Nanobody design notes: Bacillus transcriptional activator domain

Target: bacterial transcriptional activator domain-containing protein, from Bacillus sp. MUM 116 (possibly one domain of it).

Target sequence: MLDVDHFLKVLSDSTNVSQSDRIKSLLKAESLYRGDFFEEYSYESYLETEREQLRHTFLNILIELARYYWDCKDYINGMKYYEKSLEKDPYQDHVYVEYIDRLL

Starting design, a nanobody: QVQLQESGGGLVQAGGSLRLSCAASGTTSRILVMGWYRQAPGKEREFVATISWDGSTNYADSVKGRFTISRDNAKNTVYLQMNSLKPEDTAVYYCAVTLLLNIGEKYWGQGTQVTVSS

The two are predicted to dock like this:
Amino acid sequence: MLDVDHFLKVLSDSTNVSQSDRIKSLLKAESLYRGDFFEEYSYESYLETEREQLRHTFLNILIELARYYWDCKDYINGMKYYEKSLEKDPYQDHVYVEYIDRLL
Amino acid sequence: QVQLQESGGGLVQAGGSLRLSCAASGTTSRILVMGWYRQAPGKEREFVATISWDGSTNYADSVKGRFTISRDNAKNTVYLQMNSLKPEDTAVYYCAVTLLLNIGEKYWGQGTQVTVSS
């Protein structure tokens, strides 16, 4: 039940819905994401590429949530999601620039 | 850049059939959702059908039972089989996709004209 197919299904269902329903779906996808998707199969190269794409998508979900909350003037949640993204990958220069720009 | 190439449009008499195709290229991303939308002259673009990577489908009520969407994941190609066509199905049909690597964006084809004469 909590596997990669459920994560992908939630994301697929988010593509043709209202913005509020999309945000609910992205929050659900965030809760389903595990960095260890396919970890037991880590020596298989096609699964390694899939894991990299899933990680990239997860980081983008966090930034989309951050932007949404900031645009709604919910700065507590906006900062939370910017900081969560940078905690998961501290080498995202564009995220640092965007976040600093918002704080100023 | 993902590129979408539609084909299969044309002129057909009411009650006839057409099959649309759309091939996606220029991406290594998994394509989560592929779909068809249409726009009649003077009207807004409307949803027709979608198919997800797992084969699950959604249809607009106006086309259920007449249109069938399918996809070939190996070719990154989506198809729309349109049967029992009506004059109100006349529109430009657009292919659209959503990529795993960029779920916030929908990518569109140039469109193909479908004209149904009475």
């Amino acid at each position: 039940m909590l596997d990669v197919d459920h994560f992908l299904k939630v994301l697929s269902d988010s593509t043709n819905v209202s913005q509020s329903d999309r945000i609910k779906s992205l929050l659900k996808a965030e809760s389903l994401y595990r960095g260890d998707f396919f970890e037991e199969y880590s020596y298989e190269s096609y699964l390694e590429t899939e894991r990299e794409q899933l990680r990239h998508t997860f980081l983008n979900i966090l930034i989309e949530l951050a932007r949404y909350y900031w645009d709604c003037k919910d700065y507590i949640n906006g900062m939370k999601y910017y900081e969560k993204s940078l905690e998961k990958d501290p080498y995202q220069d564009h995220v640092y620039v965007e976040y600093i720009d918002r704080l100023l | 850049q993902v590129q979408l190439q539609e084909s299969g449009g044309g002129l057909v008499q009411a009650g006839g059939s057409l099959r649309l195709s759309c091939a996606a290229s220029g991406t290594t991303s998994r394509i989560l959702v592929m779909g068809w939308y249409r726009q009649a002259p003077g009207k807004e673009r409307e949803f027709v059908a979608t198919i997800s990577w797992d084969g699950s489908t959604n249809y607009a009520d106006s086309v259920k039972g007449r249109f069938t969407i399918s996809r070939d994941n190996a070719k990154n190609t989506v198809y729309l089989q349109m049967n029992s066509l009506k004059p109100e199905d006349t529109a430009v049909y657009y292919c659209a996709v959503t990529l795993l690597l960029n779920i916030g964006e929908k990518y569109w084809g140039q469109g193909t004209q479908v004209t149904v004469s009475s």

Structures and outcomes here are all computed, not measured: each effect was judged by comparing how a structure prediction model scored the interfaces. Residues are numbered sequentially along each chain.

1. The first round put valine in place of Thr50, in the binder's second CDR loop. Thr50 made only a glancing contact with the target's Asn16, a polar loop residue. The predicted affinity declined from that of the best design so far, here the starting design, which was kept. The model could not place Val50 with confidence. Valine is about the size of threonine but lacks its hydroxyl, so the loss of polarity near Asn16 may have mattered, though so slight a contact explains little.

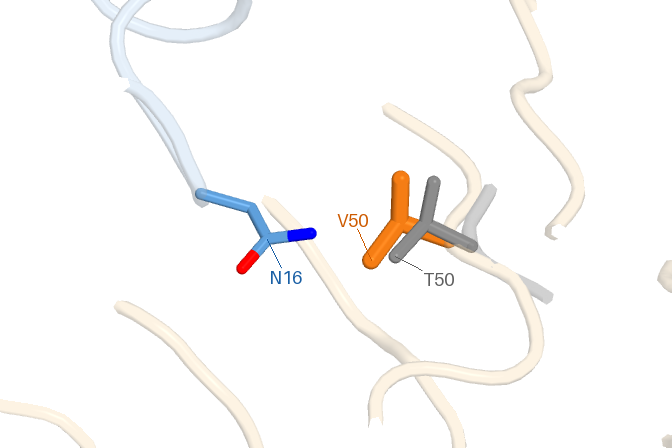
Close-up of valine in place of Thr50, near target residue Asn16; the old side chain is gray, the new one orange and the target's residues blue. Only one of the repeated predictions is pictured each time, with dashes for its possible hydrogen bonds; the description keeps to bonds found in a majority of the models.

2. This round made two mutations: serine in place of Leu32, in the first CDR loop, and tyrosine in place of Thr98, in the third. Leu32 had packed against Leu8 and Leu11 on a target helix, and Thr98 against the target's Thr15. Following the pair, the target was predicted to be bound worse than by the best design so far, which stayed unchanged. Neither new side chain had a reliable position. Serine is too small and polar to replace leucine's greasy contact, a likely part of the cost, but the round could not separate the two mutations.

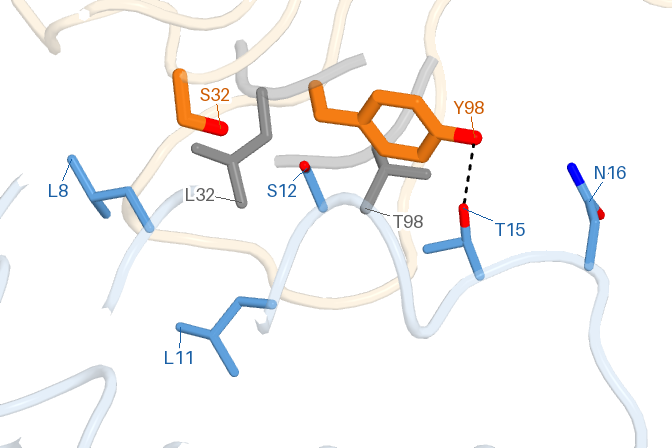
Close-up of serine in place of Leu32 and tyrosine in place of Thr98, with target residues Leu8, Leu11, Ser12, Thr15 and Asn16.

3. Next came tyrosine in place of Arg30, in the first CDR loop. The arginine had formed a salt bridge with the target's Glu50. Predicted binding deteriorated versus the best design so far, and the mutation was dropped. The tyrosine's position was uncertain, so its contacts could not be read. The likely reason is charge: tyrosine is neutral and cannot form a salt bridge with an acidic residue.

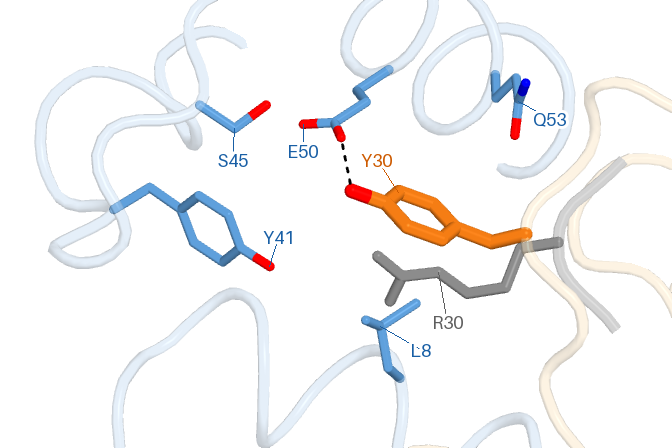
Close-up of tyrosine in place of Arg30, with target residues Leu8, Tyr41, Ser45, Glu50 and Gln53.

4. The mutation here was tryptophan in place of Asp54, in the second CDR loop. Asp54 sat at the edge of the interface, just brushing the target's Lys9. As far as binding the target went, the change was predicted to be detrimental, and the best design so far stood. No dependable position emerged for the tryptophan. It replaced a small acidic side chain with a large neutral one, which probably suits the surroundings of a positively charged lysine less well.

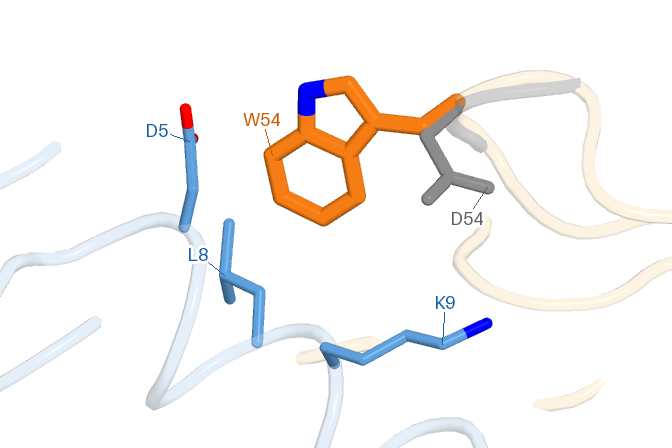
Close-up of tryptophan in place of Asp54, the variant laid onto the earlier design's pose, with target residues Asp5, Leu8 and Lys9.

5. This round returned to Thr98, which packed against the target's Thr15, and tried tryptophan in its place. The variant was scored, and the predicted verdict was inconsequential: about the same as the best design so far, which was kept. Trp98 still packed against Thr15 and added a hydrogen bond from its side chain to that residue's backbone. Meanwhile the binder's Leu101 lost its packing on the target's Gln53. The gain and the loss may have roughly cancelled.

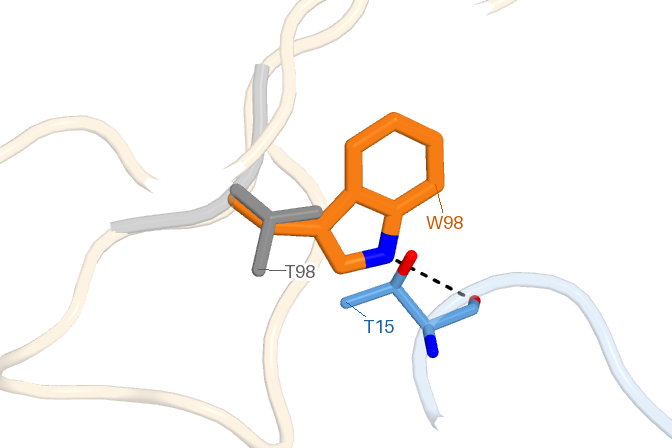
Close-up of tryptophan in place of Thr98, with target residue Thr15.

6. Methionine went in place of Leu101, in the third CDR loop. The leucine packed against the target's Gln53 and His56, while its backbone hydrogen-bonded to Asn60. The predicted affinity showed no real departure from the best design so far, and the mutation was not carried forward. Met101 kept all of those contacts and gained a backbone hydrogen bond to His56; elsewhere, the binder's Asp54 formed a salt bridge with the target's Lys9. Leucine and methionine are both greasy and similar in size, which fits the even result, though the extra polar contacts brought no visible benefit.

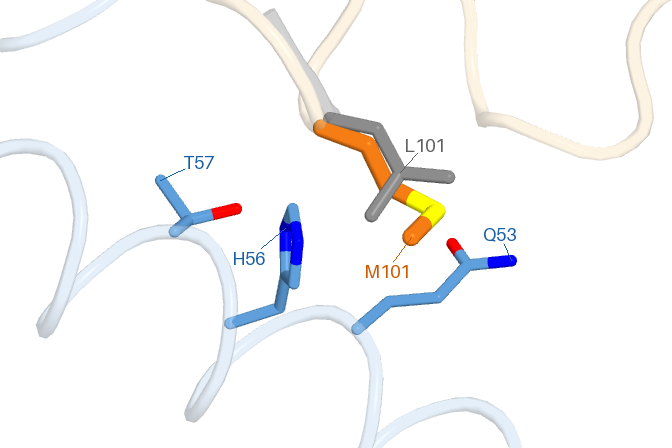
Close-up of methionine in place of Leu101, with target residues Gln53, His56 and Thr57.

7. Proline replaced Ser29, in the first CDR loop. Ser29 itself only grazed the target's Gln53, but its neighbor Thr28 held that same glutamine through a backbone hydrogen bond. Following the mutation, the target was predicted to be bound worse than by the best design so far, which remained in place. Pro29 could not be positioned with any certainty. Proline stiffens the backbone, so it may have disturbed a stretch of loop that relies on its backbone for contact.

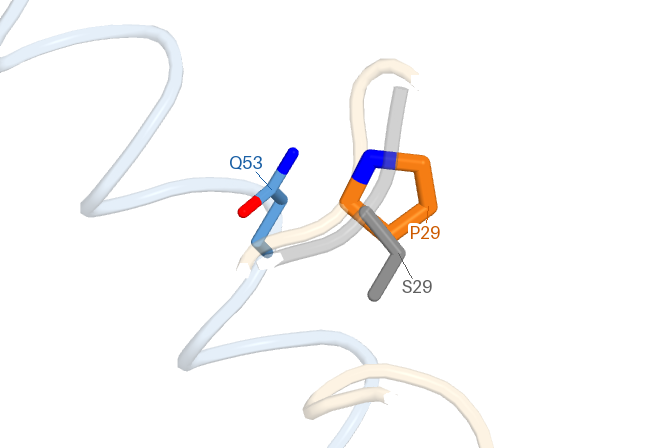
Close-up of proline in place of Ser29, with target residue Gln53.

8. Two mutations were made together: glycine in place of Trp53, in the second CDR loop, and isoleucine in place of Leu101, in the third. Trp53 had packed across the target's Leu8, Lys9 and Ser12; Leu101 had packed on Gln53 and His56, with a backbone hydrogen bond to Asn60. Predicted binding improved over the best design so far, and both mutations were carried forward. Gly53 had no lasting contact with the target, and Ile101 packed on Gln53 alone. In return, the binder's Arg30 now packed on Leu8 as well. Removing the bulky tryptophan may have made room for that, but the credit cannot be divided between the two mutations.

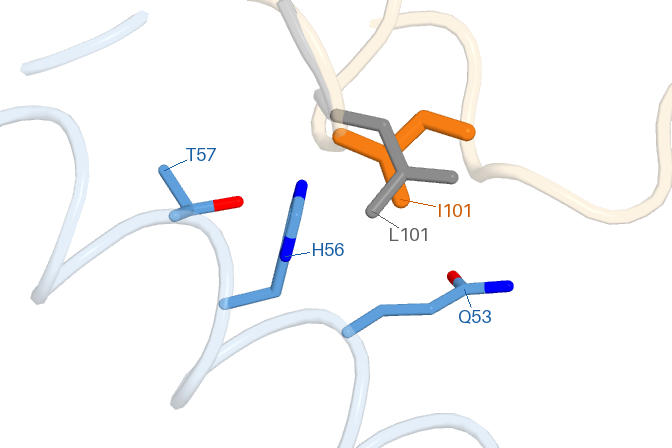
Close-up of isoleucine in place of Leu101, with target residues Gln53, His56 and Thr57.

9. Threonine was tried in place of Leu32, which in the new best design packed on the target's Leu11. As far as binding the target went, the mutation was predicted to be strongly detrimental, and it was discarded. The threonine had no trustworthy placement. Like the serine of round 2, it is smaller and more polar than leucine, and so probably a poor partner for a greasy leucine on the target.

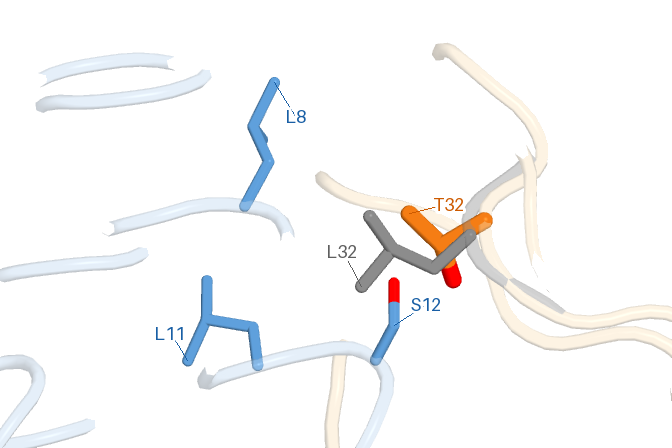
Close-up of threonine in place of Leu32, the variant laid onto the earlier design's pose, with target residues Leu8, Leu11 and Ser12.

10. Tyrosine in place of Arg30 was tried again, now in the improved design, where the arginine both packed on the target's Leu8 and paired with Glu50. The variant was scored, and the predicted verdict was again detrimental, so Arg30 stayed. This time the tyrosine could be placed. It kept the packing on Leu8 and made a backbone hydrogen bond to Gln53, while the binder's Leu32 gained one to Ser12. What went missing was the salt bridge, and the new hydrogen bonds apparently did not make up for that lost charge pairing.

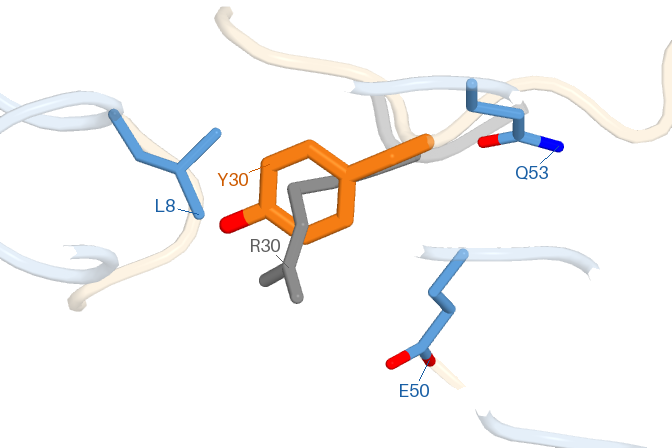
Close-up of tyrosine in place of Arg30 in the improved design, with target residues Leu8, Glu50 and Gln53.

11. Glycine took the place of Thr28, in the first CDR loop. The threonine's listed contact was a backbone hydrogen bond to the target's Gln53. The predicted affinity was an improvement over the best design so far, and the glycine was carried forward. Gly28 kept the hydrogen bond, which needs no side chain. Around it, the binder's Ser29 gained a hydrogen bond to Gln53 and Ile101 packed on His56, while Leu100 shifted its packing from Leu8 to Glu50. Glycine's flexibility may have let the loop settle more closely.

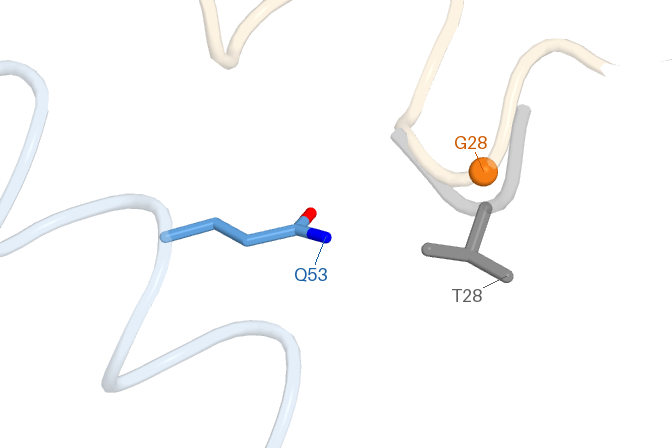
Close-up of glycine in place of Thr28, with target residue Gln53.

12. This round paired phenylalanine in place of Ile101 with serine in place of Ile103, both in the third CDR loop. Ile101 packed on the target's Gln53 and His56. Ile103 packed on Thr57 and Ile61, with a backbone hydrogen bond to Arg22. Following the two mutations, the target was predicted to be bound far worse than by the best design so far, which was retained. Neither new residue was placed with confidence. Serine offers little greasy surface to Ile61, a plausible contributor, but the pair was not tested separately.

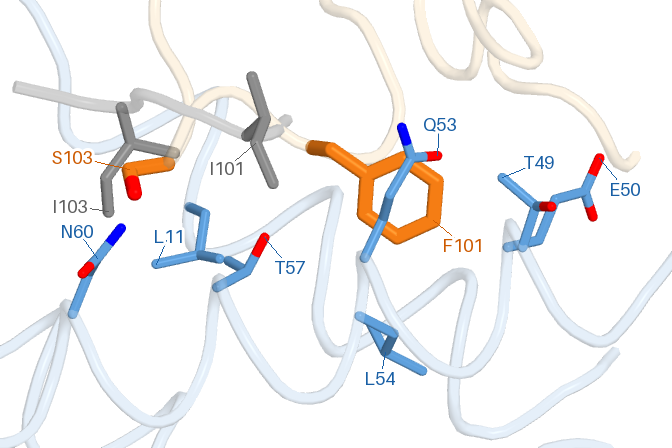
Close-up of phenylalanine in place of Ile101 and serine in place of Ile103, with target residues Leu11, Thr49, Glu50, Gln53, Leu54, Thr57 and Asn60.

13. Two neighbors in the first CDR loop changed together: isoleucine in place of Leu32, which packed on the target's Leu11, and methionine in place of Val33, which packed on Ser12. Predicted binding deteriorated sharply versus the best design so far, and neither mutation was kept. Ile32 held on to Leu11 and added a backbone hydrogen bond to Ser12, but Met33 packed on Thr15 instead of Ser12. In the third loop, Leu100 moved from Glu50 back to Leu8, Ile103 gained packing on Leu11, and Lys106 swapped its hydrogen bond to Asn16 for one to the backbone of Thr15. The altered side-chain shapes may have upset the fit, yet these contacts do not account for so large a drop.

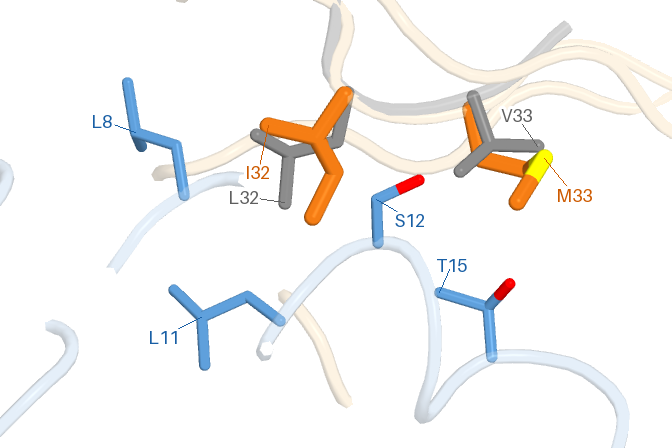
Close-up of isoleucine in place of Leu32 and methionine in place of Val33, with target residues Leu8, Leu11, Ser12 and Thr15.

14. Glutamine was placed where Gly104 had been, in the third CDR loop. The glycine had barely met the target's Arg22. As far as binding the target went, the mutation was predicted to be beneficial, and it joined the best design so far. Gln104 formed a hydrogen bond to Glu64, and the binder's Leu100 regained its packing on Leu8. A polar side chain that can reach an acidic residue is a reasonable explanation, since glycine has no side chain to offer.

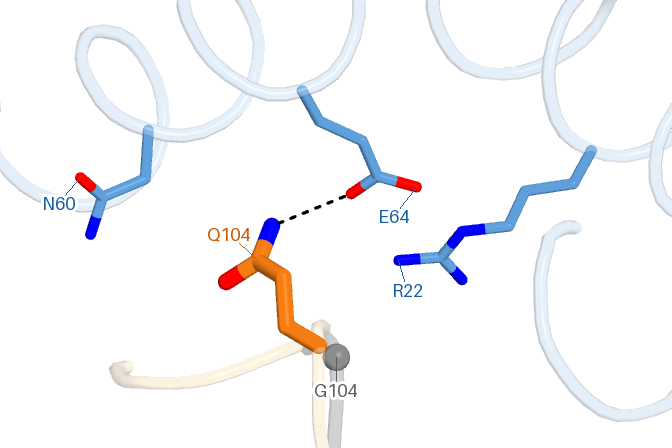
Close-up of glutamine in place of Gly104, with target residues Arg22, Asn60 and Glu64.

15. Glutamate replaced Asp54, which still only skirted the target's Lys9. The variant was scored, and the predicted verdict was inconsequential, so the aspartate stayed. Glu54 touched Lys9 just as lightly, while the binder's Val33 picked up packing on Thr15. Both side chains are acidic and differ only modestly in length, which may be why little changed.

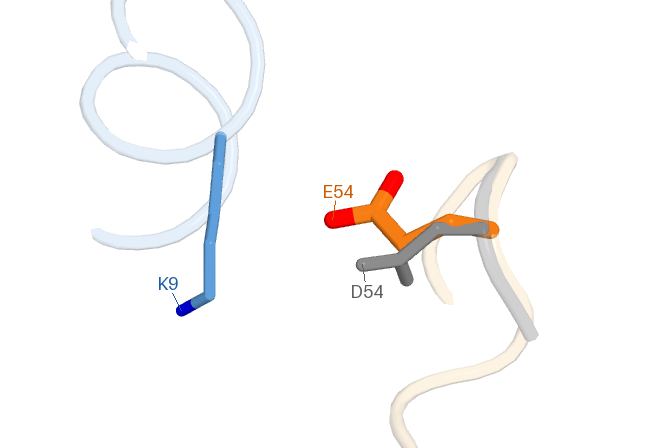
Close-up of glutamate in place of Asp54, with target residue Lys9.

16. Two mutations came together: isoleucine in place of Ser56, in the second CDR loop, and tryptophan in place of Ile103, in the third. Ser56 lightly touched the target's Lys9; Ile103 packed on Thr57 and Ile61 and had its backbone hydrogen bond to Arg22. The predicted affinity fell far below that of the best design so far, which was left as it was. Ile56 made no stable contact. Trp103 packed widely, on Leu11, Arg22, Leu26, Thr57 and Ile61, but its backbone hydrogen bond was gone. Thr98 also lost Thr15, and Leu100 traded Glu50 for Gln53. Tryptophan may simply be too large here, though the share of each mutation is unknown.

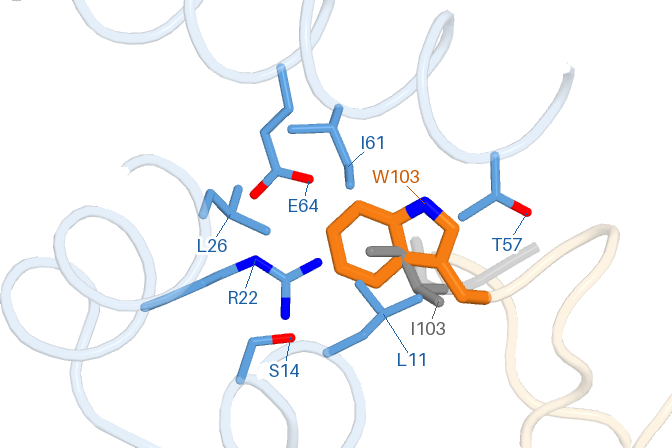
Close-up of tryptophan in place of Ile103, with target residues Leu11, Ser14, Arg22, Leu26, Thr57, Ile61 and Glu64.

17. Asparagine was put in place of Val33, which packed on the target's Ser12. Following the mutation, the target was predicted to be bound worse than by the best design so far, and valine was kept. On paper Asn33 gained contacts: it still packed on Ser12, hydrogen-bonded to that residue's backbone and also to Thr15, while the binder's Asp54 formed a salt bridge with Lys9. The contacts therefore do not explain the loss; one possibility is the cost of burying a polar side chain where a greasy one had been.

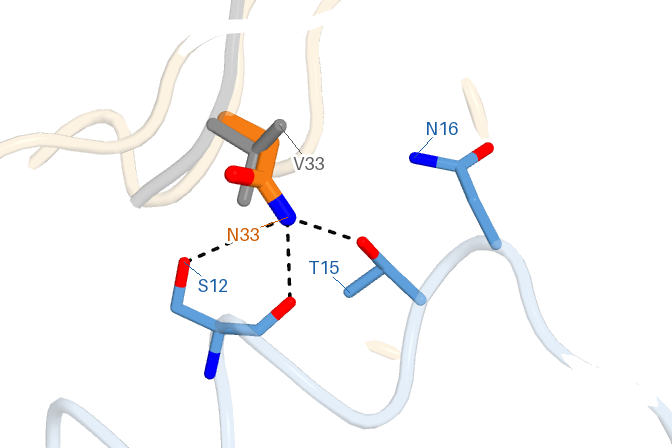
Close-up of asparagine in place of Val33, with target residues Ser12, Thr15 and Asn16.

The overall best was therefore the design from round 14, with glycine at 28 and 53, isoleucine at 101 and glutamine at 104. It was predicted to bind far better than the starting design.

Final design: QVQLQESGGGLVQAGGSLRLSCAASGTGSRILVMGWYRQAPGKEREFVATISGDGSTNYADSVKGRFTISRDNAKNTVYLQMNSLKPEDTAVYYCAVTLLINIQEKYWGQGTQVTVSS

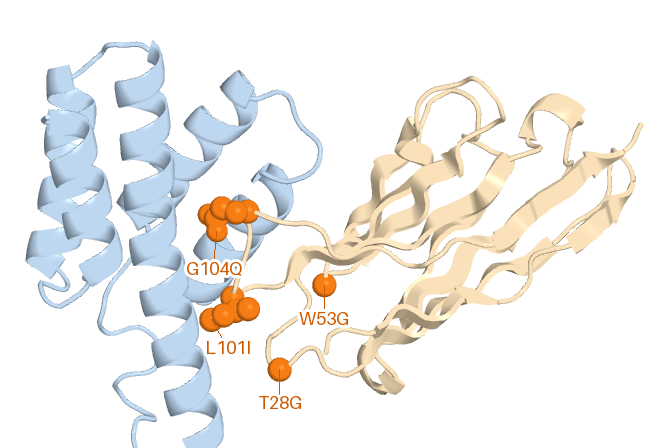
The whole final complex, with the target in pale blue, the binder in pale orange and the side chains that differ from the starting design as orange spheres.

What this target wants from a binder

The predictions favor a binder that sets greasy side chains against the target's helices and adds a few well-placed polar contacts around them. In the first CDR loop, leucine at 32 is favored against Leu11: threonine was costly alone, and serine and isoleucine each failed alongside another mutation. Valine at 33 is favored over asparagine, and methionine did poorly in a pair. Position 30 calls for a positive charge facing Glu50, since tyrosine lost out twice. Glycine suits position 28, where the backbone makes the contact, while proline at 29 is best avoided.

In the third loop, position 101 tolerates medium-sized greasy residues; isoleucine is in the best design, but its own contribution was never isolated. Isoleucine at 103 looks important, as both serine and tryptophan there came with large predicted losses, each in a pair. Glutamine at 104 is favored for reaching Glu64. Position 98 is more forgiving, accepting tryptophan without gain. Leu100 packs on Leu8, Glu50 and Leu54, and Tyr37 contacts Asn16, but neither was varied.

The second loop seems to matter less for direct contact. Glycine at 53 was accepted together with isoleucine at 101, so a large aromatic there appears unnecessary. Near Lys9, an acidic residue at 54 is favored over tryptophan, and threonine at 50 over valine. Finally, more contacts did not always mean better predicted binding: asparagine at 33 and tryptophan at 103 both added some and still lost ground.